# Designing a nanobody against a Streptomyces HPt domain

The target was an HPt domain-containing protein from Streptomyces.

Target sequence: MPTTPVLNPQVVQELVDSLEAPFVIELVNTFLEDSPQLVDQIHQGIQDNETEQVHRAAHTLKSLSKTFGLEQLGPLCQELEKLSAHGELSEGTTSAAKDTETAYRHARQAMADLRQELAPVTAHSSRPRES

Starting nanobody, numbered sequentially along the chain: QVQLQESGGGLVQAGGSLRLSCAASGITSSLYPMAWYRQTPGKQRERIAIILSDGAEYYVDSVKGRFTISRDDAKNTMYLQMNSLIPEDTAVYYCNLHEMADYILEEFWGRGTQVTVSS

Co-folded model of the target and the binder:
């Protein structure tokens, strides 16, 4: 079975086409700066049986995932959001959070790679060796 | 609650000039990317100019050197100065803003203003 991409390149291209690379870099920086605390809030909420905290953090991380086309992370965040909607945290919720953290690490690496690719000295410009 | 209202469109002869305005309300527009799009009947809307929060301006080749995007932060208003107009510039012109709020990227549009350039 073909794997869903970590980061959908068509979504990224549409962002760059609409907003230019410098602003897309700002959006990526927002993800890299803020997303670790969302993951921490999911783990802390499960540990403390704080269902609403899990729900809000999962919702926010899902929103970020959709903005960038993080197609492995997004569905897992949606499942966590669903599992935490009714004040019930279970072993299934803990298992889903573990899967989400794994997908998050892949998403974070993909976003760091994207930022490097988009950096102000864009590699596709008319440089001496080719382009 | 965010609203964008274009004005300044109309009929102008080729070689003439026009200035479009986009007044924003419900948002501090200087914090976000704002753009001008245009659309002719039967074609996709195209972005022709964008101004970023740091003031950087980007243009498509067909308008570069003729159109200038700008922003007056005190009036919460973006402008498009259009010079050396040609009939191919005839379109509905739309104001666009992208906001990242609560980690959701949202897009807002004005209703558009018609620009008609006669031969």
């Amino acid at each position: 079975m073909p794997t869903t991409p970590v980061l959908n390149p068509q979504v990224v291209q549409e962002l760059v086409d609409s907003l230019e690379a410098p602003f897309v870099i700002e959006l990526v920086n927002t993800f890299l700066e803020d997303s670790p605390q969302l993951v921490d809030q999911i783990h802390q909420g499960i540990q403390d049986n704080e269902t609403e905290q899990v729900h809000r953090a999962a919702h926010t991380l899902k929103s970020l995932s959709k903005t960038f086309g993080l197609e492995q992370l997004g569905p897992l965040c949606q499942e966590l959001e669903k599992l935490s909607a009714h004040g019930e945290l279970s072993e299934g919720t803990t298992s889903a959070a573990k899967d989400t953290e794994t997908a998050y690490r892949h998403a974070r690496q993909a976003m760091a790679d994207l930022r490097q690719e988009l950096a102000p000295v864009t590699a596709h410009s008319s440089r001496p060796r080719e382009s | 609650q965010v609203q964008l209202q274009e004005s300044g469109g109309g009929l102008v002869q080729a070689g003439g000039s026009l200035r479009l305005s986009c007044a924003a309300s419900g948002i501090t527009s200087s914090l976000y990317p704002m753009a001008w799009y245009r659309q002719t009947p039967g074609k996709q809307r195209e972005r022709i100019a964008i101004i970023l929060s740091d003031g950087a301006e980007y243009y498509v080749d067909s308008v570069k050197g003729r159109f200038t995007i700008s922003r007056d932060d005190a009036k919460n208003t973006m402008y498009l100065q259009m010079n050396s107009l040609i009939p191919e510039d005839t379109a509905v012109y739309y104001c666009n803003l992208h906001e990242m709020a609560d980690y959701i990227l949202e897009e807002f549009w004005g209703r558009g203003t018609q620009v008609t350039v006669s031969s």

All structures and binding effects here were predicted by computer, and none was measured in a lab.

## The CDR2 loop

Introducing E to T at position 57 of the binder raised its predicted affinity, and this became the working design. Neither residue touched the target steadily, and binder L105 even lost its contact with target L27, so the contacts did not explain the gain. Shedding a negative charge may have suited a target surface carrying several acidic residues.

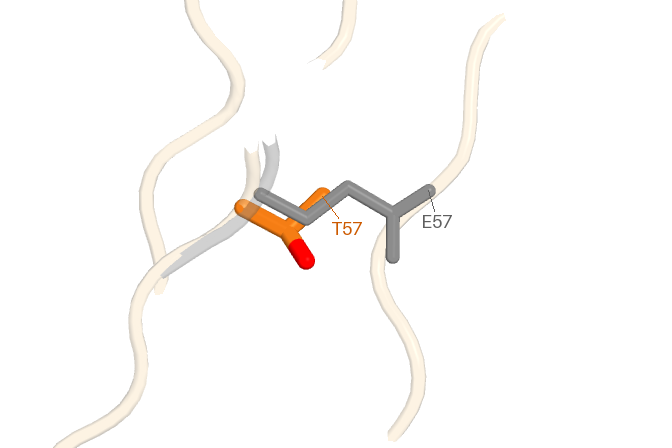
Binder E to T at position 57, with the old side chain gray and the new one orange; target residues, blue in these close-ups, are too distant to appear. Here and below, any dashes link polar atoms that lie close in one sampled model; the text counts only contacts that most of the models share.

The next trial tested L to I at position 52, which neither helped nor hurt predicted binding. The leucine had grazed target L19, P22 and F23, whereas isoleucine settled against F23, and binder S53 gained a hydrogen bond to target E26. These extra contacts brought no clear benefit, and L52 stayed.

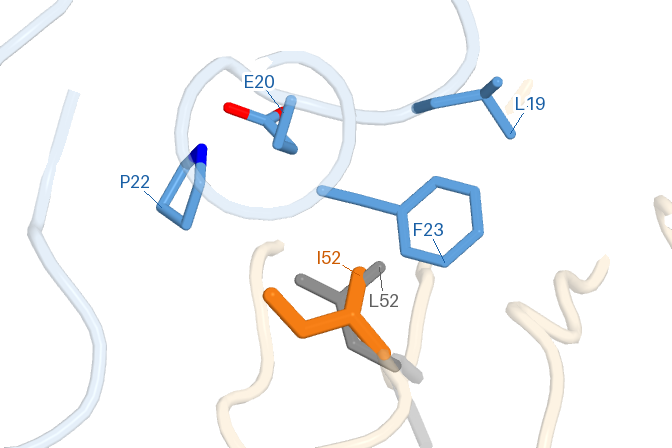
L to I at position 52, beside target L19, E20, P22 and F23.

## CDR3 and the target's helices

Swapping in P to D at position 33, I to S at position 50 and Y to R at position 103 left a weaker predicted binder. Binder Y103 had lain against target T30, D34, T60 and L64, hydrogen bonding to D34. Arginine formed a salt bridge with D34 but lost T30. Positions 33 and 50 both let go of target L19, although S50 hydrogen bonded to target E20. The new polar contacts apparently did not repay the lost packing, but no single mutation could be blamed.

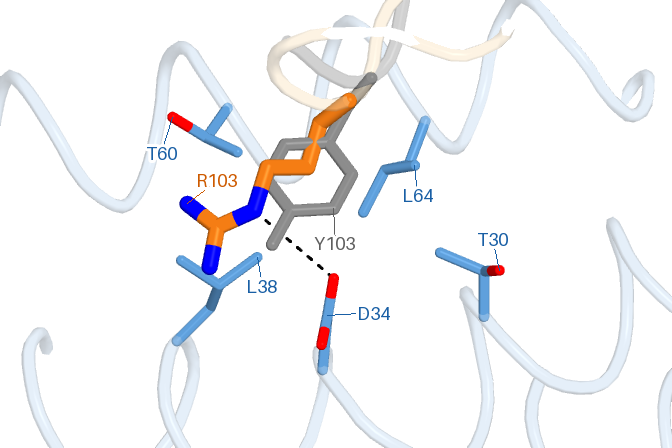
Y to R at position 103, among target T30, D34, T60 and L64.

Judged against the working design, Y to D at position 103 greatly diminished predicted binding. Aspartate still reached target T60 and L64, but it put a negative charge beside target D34, and the pose shifted. Repulsion and the missing ring probably both mattered.

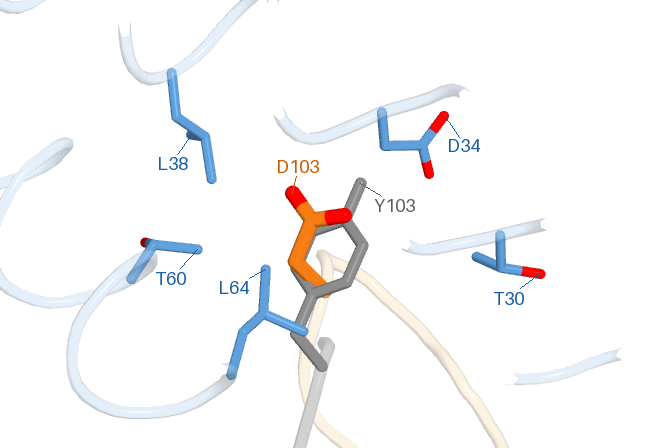
Y to D at position 103, near target D34, T60 and L64.

With H to I at position 98, predicted binding deteriorated sharply. The histidine in CDR3 had rested on target L19, and the variant had no reliable pose. A hydrophobic residue might seem a natural partner for leucine, but histidine's flat shape or polar nitrogens may have mattered more.

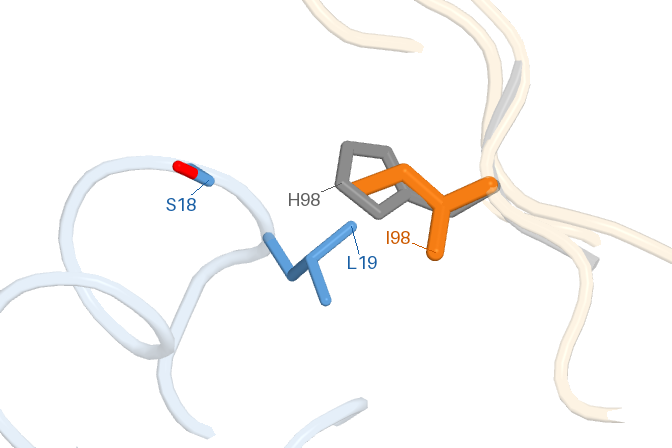
H to I at position 98, overlaid on the earlier pose near target S18 and L19.

Introducing P to L at position 33, S to L at position 53 and Y to F at position 103 kept predicted affinity about level, so the working design stood. L33 preserved the contacts with target L19 and F23, while position 53 went from brushing target E26 to brushing F23. F103 lost the D34 hydrogen bond and the T30 contact, but still lay against target D34, T60 and L64 and reached L38. The ring may matter more than its hydroxyl, though new packing by binder L31 and L52 could have masked a cost.

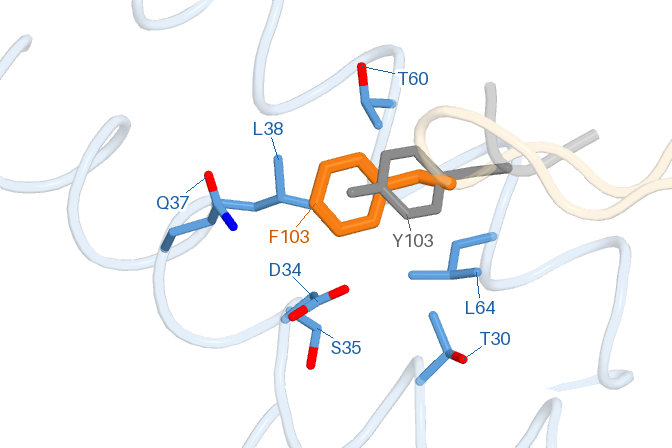
Y to F at position 103, among target T30, D34, L38, T60 and L64.

Another trial evaluated H to L at position 98, which badly hurt predicted binding. As with isoleucine, no dependable pose emerged, suggesting that hydrophobic bulk alone could not replace histidine beside target L19.

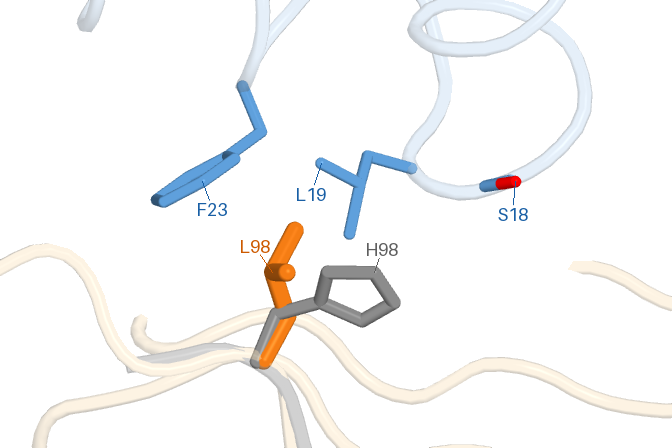
H to L at position 98, overlaid on the earlier pose near target S18, L19 and F23.

## The tyrosines of CDR2 and CDR3

Swapping in S to W at position 53, Y to F at position 58 and Y to R at position 103 gave a much weaker predicted binder. The original residues had met the target at E26 (lightly), E20 and the D34 patch, respectively. The variant could not be placed with confidence, so its contacts offered no way to divide the blame.

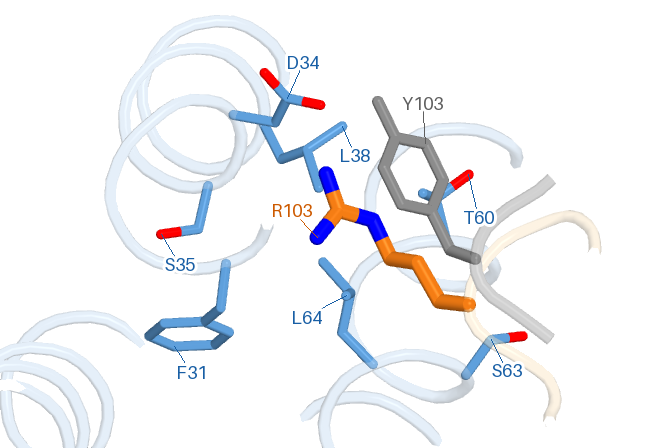
Y to R at position 103, overlaid on the earlier pose near target D34, T60 and L64.

Compared with the working design, Y to K at position 103 was predicted to weaken binding severely, and the pose became uncertain. Lysine could in principle pair with target D34, but a flexible chain is probably a poor substitute for a broad ring against T60 and L64.

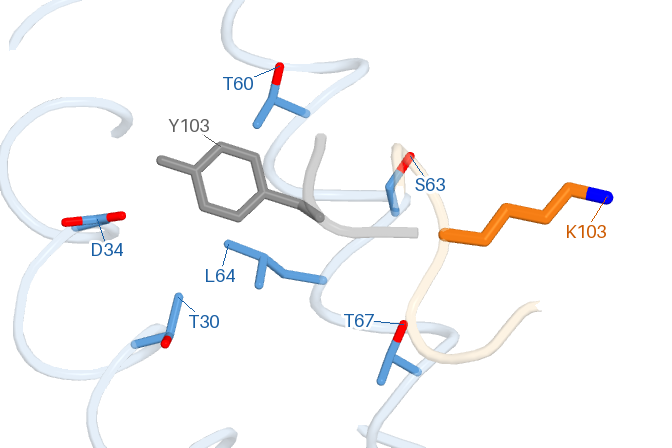
Y to K at position 103, overlaid on the earlier pose near target T30, D34, T60 and L64.

After Y to L at position 58, modelled binding declined. Leucine still leaned on target E20, and binder I50 and L52 picked up contacts with target E20 and P22. The contacts therefore did not explain the loss, though tyrosine's flat face may cover the glutamate side chain better.

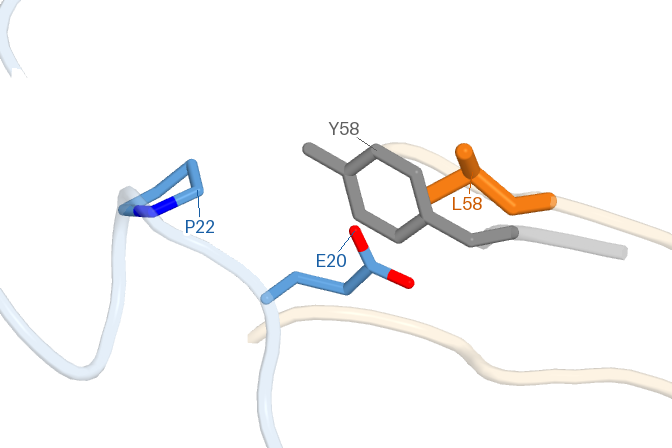
Y to L at position 58, beside target E20 and P22.

## Positions 103 and 105 and the surrounding loops

Introducing L to E at position 52, Y to R at position 103 and L to I at position 105 lowered predicted affinity steeply. E52 only skimmed the target, including acidic E20. R103 formed a salt bridge with target D34 but lost T60, and I105 kept target T67 while adding L27. The plausible new contacts did not rescue the combination.

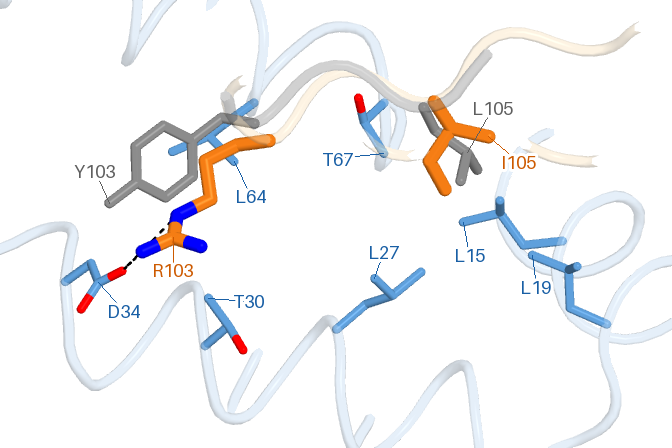
Y to R at position 103 and L to I at position 105, near target L27, D34, L64 and T67.

Tested alone, Y to R at position 103 did major harm to predicted binding and left no trustworthy pose. This showed that arginine could cause a large loss by itself. The chance of a salt bridge to target D34 seemed worth less than tyrosine's packing and hydrogen bond together.

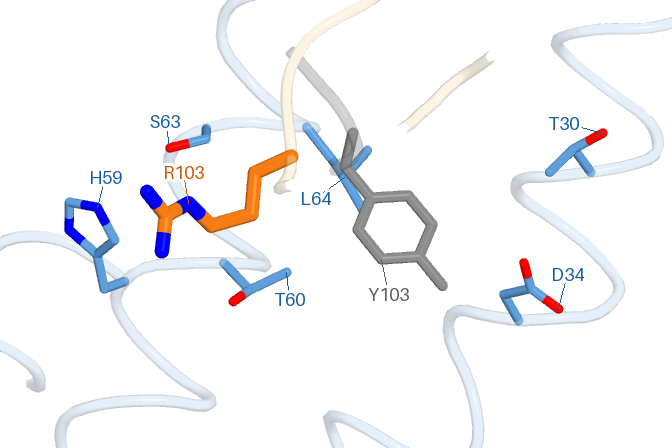
Y to R at position 103, near target T30, D34, T60 and L64.

Swapping in L to R at position 105 made for a far weaker predicted binder, without a convincing pose. The leucine had sat against target T67, close to several target leucines, where a charged group would probably find little to satisfy it.

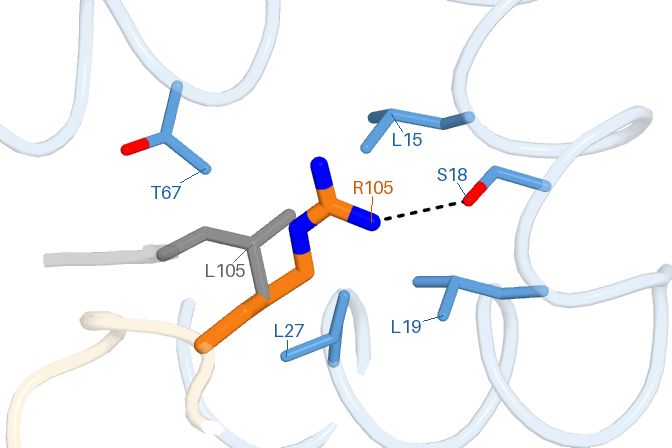
L to R at position 105, near target L15, L19, L27 and T67.

Relative to the working design, I to T at position 50, Y to S at position 58 and L to V at position 105 together cut predicted binding drastically. The original side chains had contacted target L19, E20 and T67, respectively. Every replacement was smaller and no reliable pose remained, suggesting that too much packing went at once.

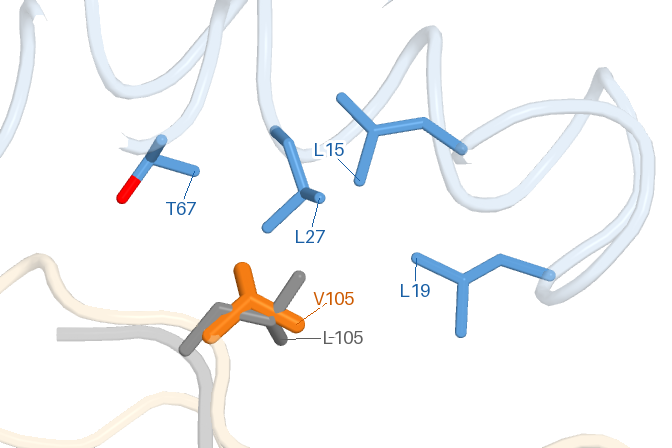
L to V at position 105, near target L15, L19, L27 and T67.

With S to G at position 53, Y to V at position 58 and Y to F at position 103, predicted binding fell. Glycine gave up the faint contact with target E26, and valine still touched E20. F103 again lost T30 and the D34 hydrogen bond, while reaching target Q37 and L38. Since F103 had been tolerated in another combination and L58 had hurt alone, position 58 was a reasonable but unproven suspect.

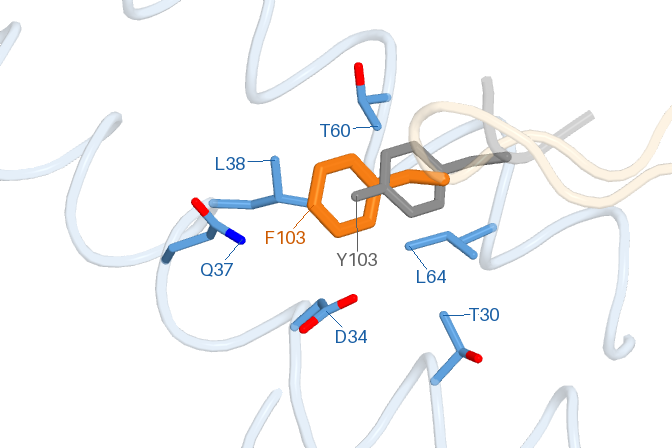
Y to F at position 103, among target D34, Q37, L38, T60 and L64.

## Around target L19, E20 and F23

Introducing I to P at position 50 lowered predicted affinity. The side chain traded its contact with target L19 for one with E20, and binder R47 gained packing against target S18. Proline lacks a backbone NH and may have disturbed the strand leading into CDR2.

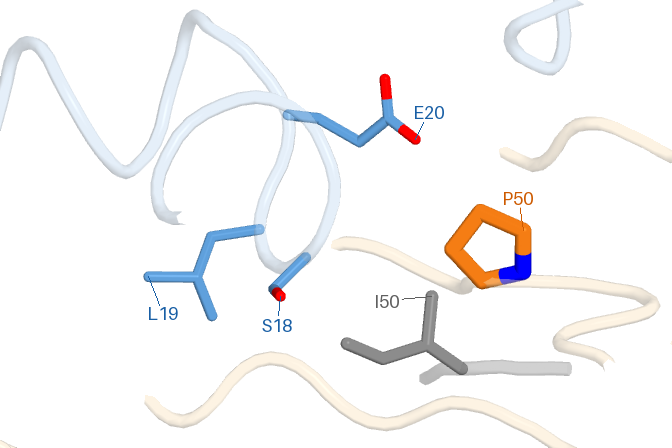
I to P at position 50, beside target S18, L19 and E20.

A further trial combined P to A at position 33, I to V at position 50 and E to Q at position 99, which helped predicted binding and became the working design. A33 kept target F23 but released L19, and V50 also left L19, only brushing S18 and E20. Meanwhile, binder L31 came to rest on target F23, E26 and L27.

Position 99 made no steady contact before or after, but the mutation removed another negative charge. Either that or a repositioned CDR1 could have helped, although L31 had made similar contacts in earlier variants that did not improve. None of the three mutations was tested alone.

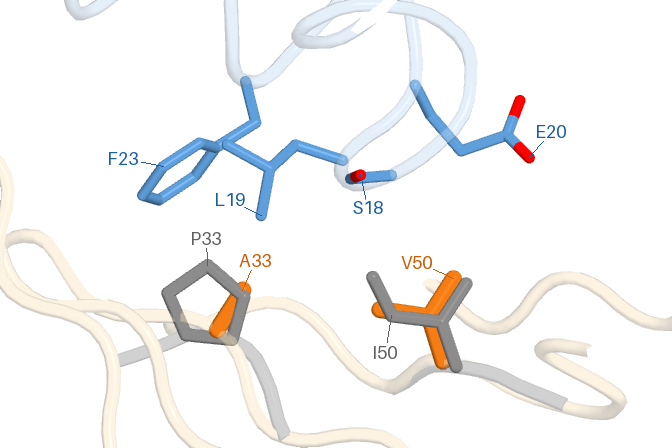
P to A at position 33 and I to V at position 50, near target S18, L19, E20 and F23.

Swapping in Y to F at position 58, H to I at position 98 and Y to R at position 103 left a much weaker predicted binder. F58 kept target E20 and added P22, and I98 still touched L19. R103 retained target T60 and L64 and hydrogen bonded to Q37, but lost T30 and D34. The result agreed with the separate trials of I98 and R103, and said little about F58.

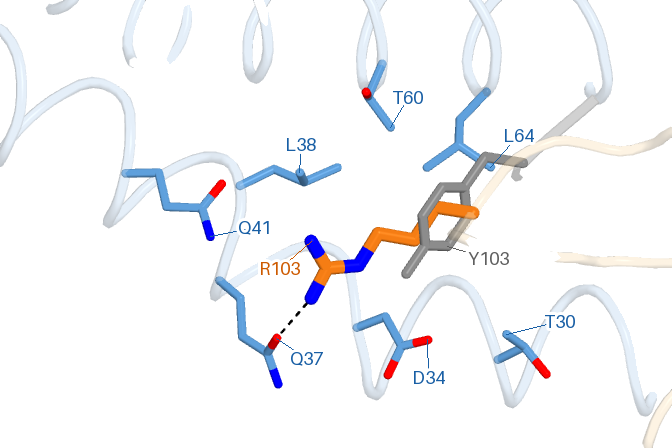
Y to R at position 103, near target D34, Q37, T60 and L64.

## What this target wants

The best design carried E to T at position 57, P to A at position 33, I to V at position 50 and E to Q at position 99. It was predicted to bind far better than the starting nanobody, with a confidently modelled interface.

Final sequence: QVQLQESGGGLVQAGGSLRLSCAASGITSSLYAMAWYRQTPGKQRERIAVILSDGATYYVDSVKGRFTISRDDAKNTMYLQMNSLIPEDTAVYYCNLHQMADYILEEFWGRGTQVTVSS

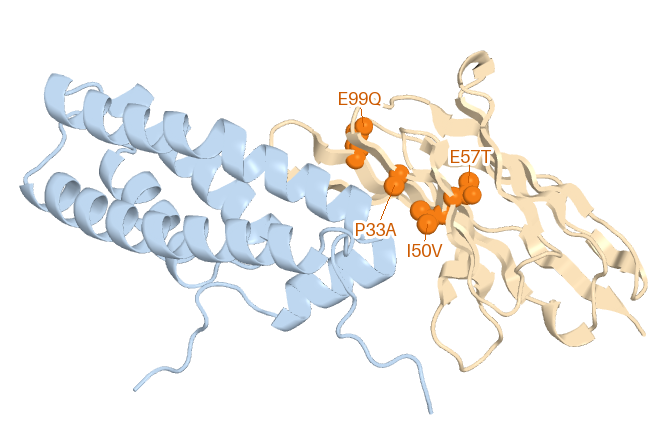
The final complex, with the target pale blue, the binder pale orange and the side chains that differ from the start as orange spheres.

The predictions favored an aromatic ring at binder position 103, preferably a tyrosine that covers target T30, T60 and L64 and hydrogen bonds to D34. They also favored histidine at 98 against target L19, tyrosine at 58 against E20, and a hydrophobic residue such as leucine at 105 against L27 and T67. Binder L31, A33, L52 and M100 supplied nonpolar packing around target F23 and L27. Framework R47, never mutated, formed a salt bridge with target E20 and hydrogen bonded to the backbone of D17 and S18.

The computed results argued against charged residues at 103, arginine at 105, isoleucine or leucine at 98, leucine at 58 and proline at 50. Overall, they favored preserving the central contacts while, more tentatively, trimming side chains at 33 and 50 and removing negative charge just outside the interface.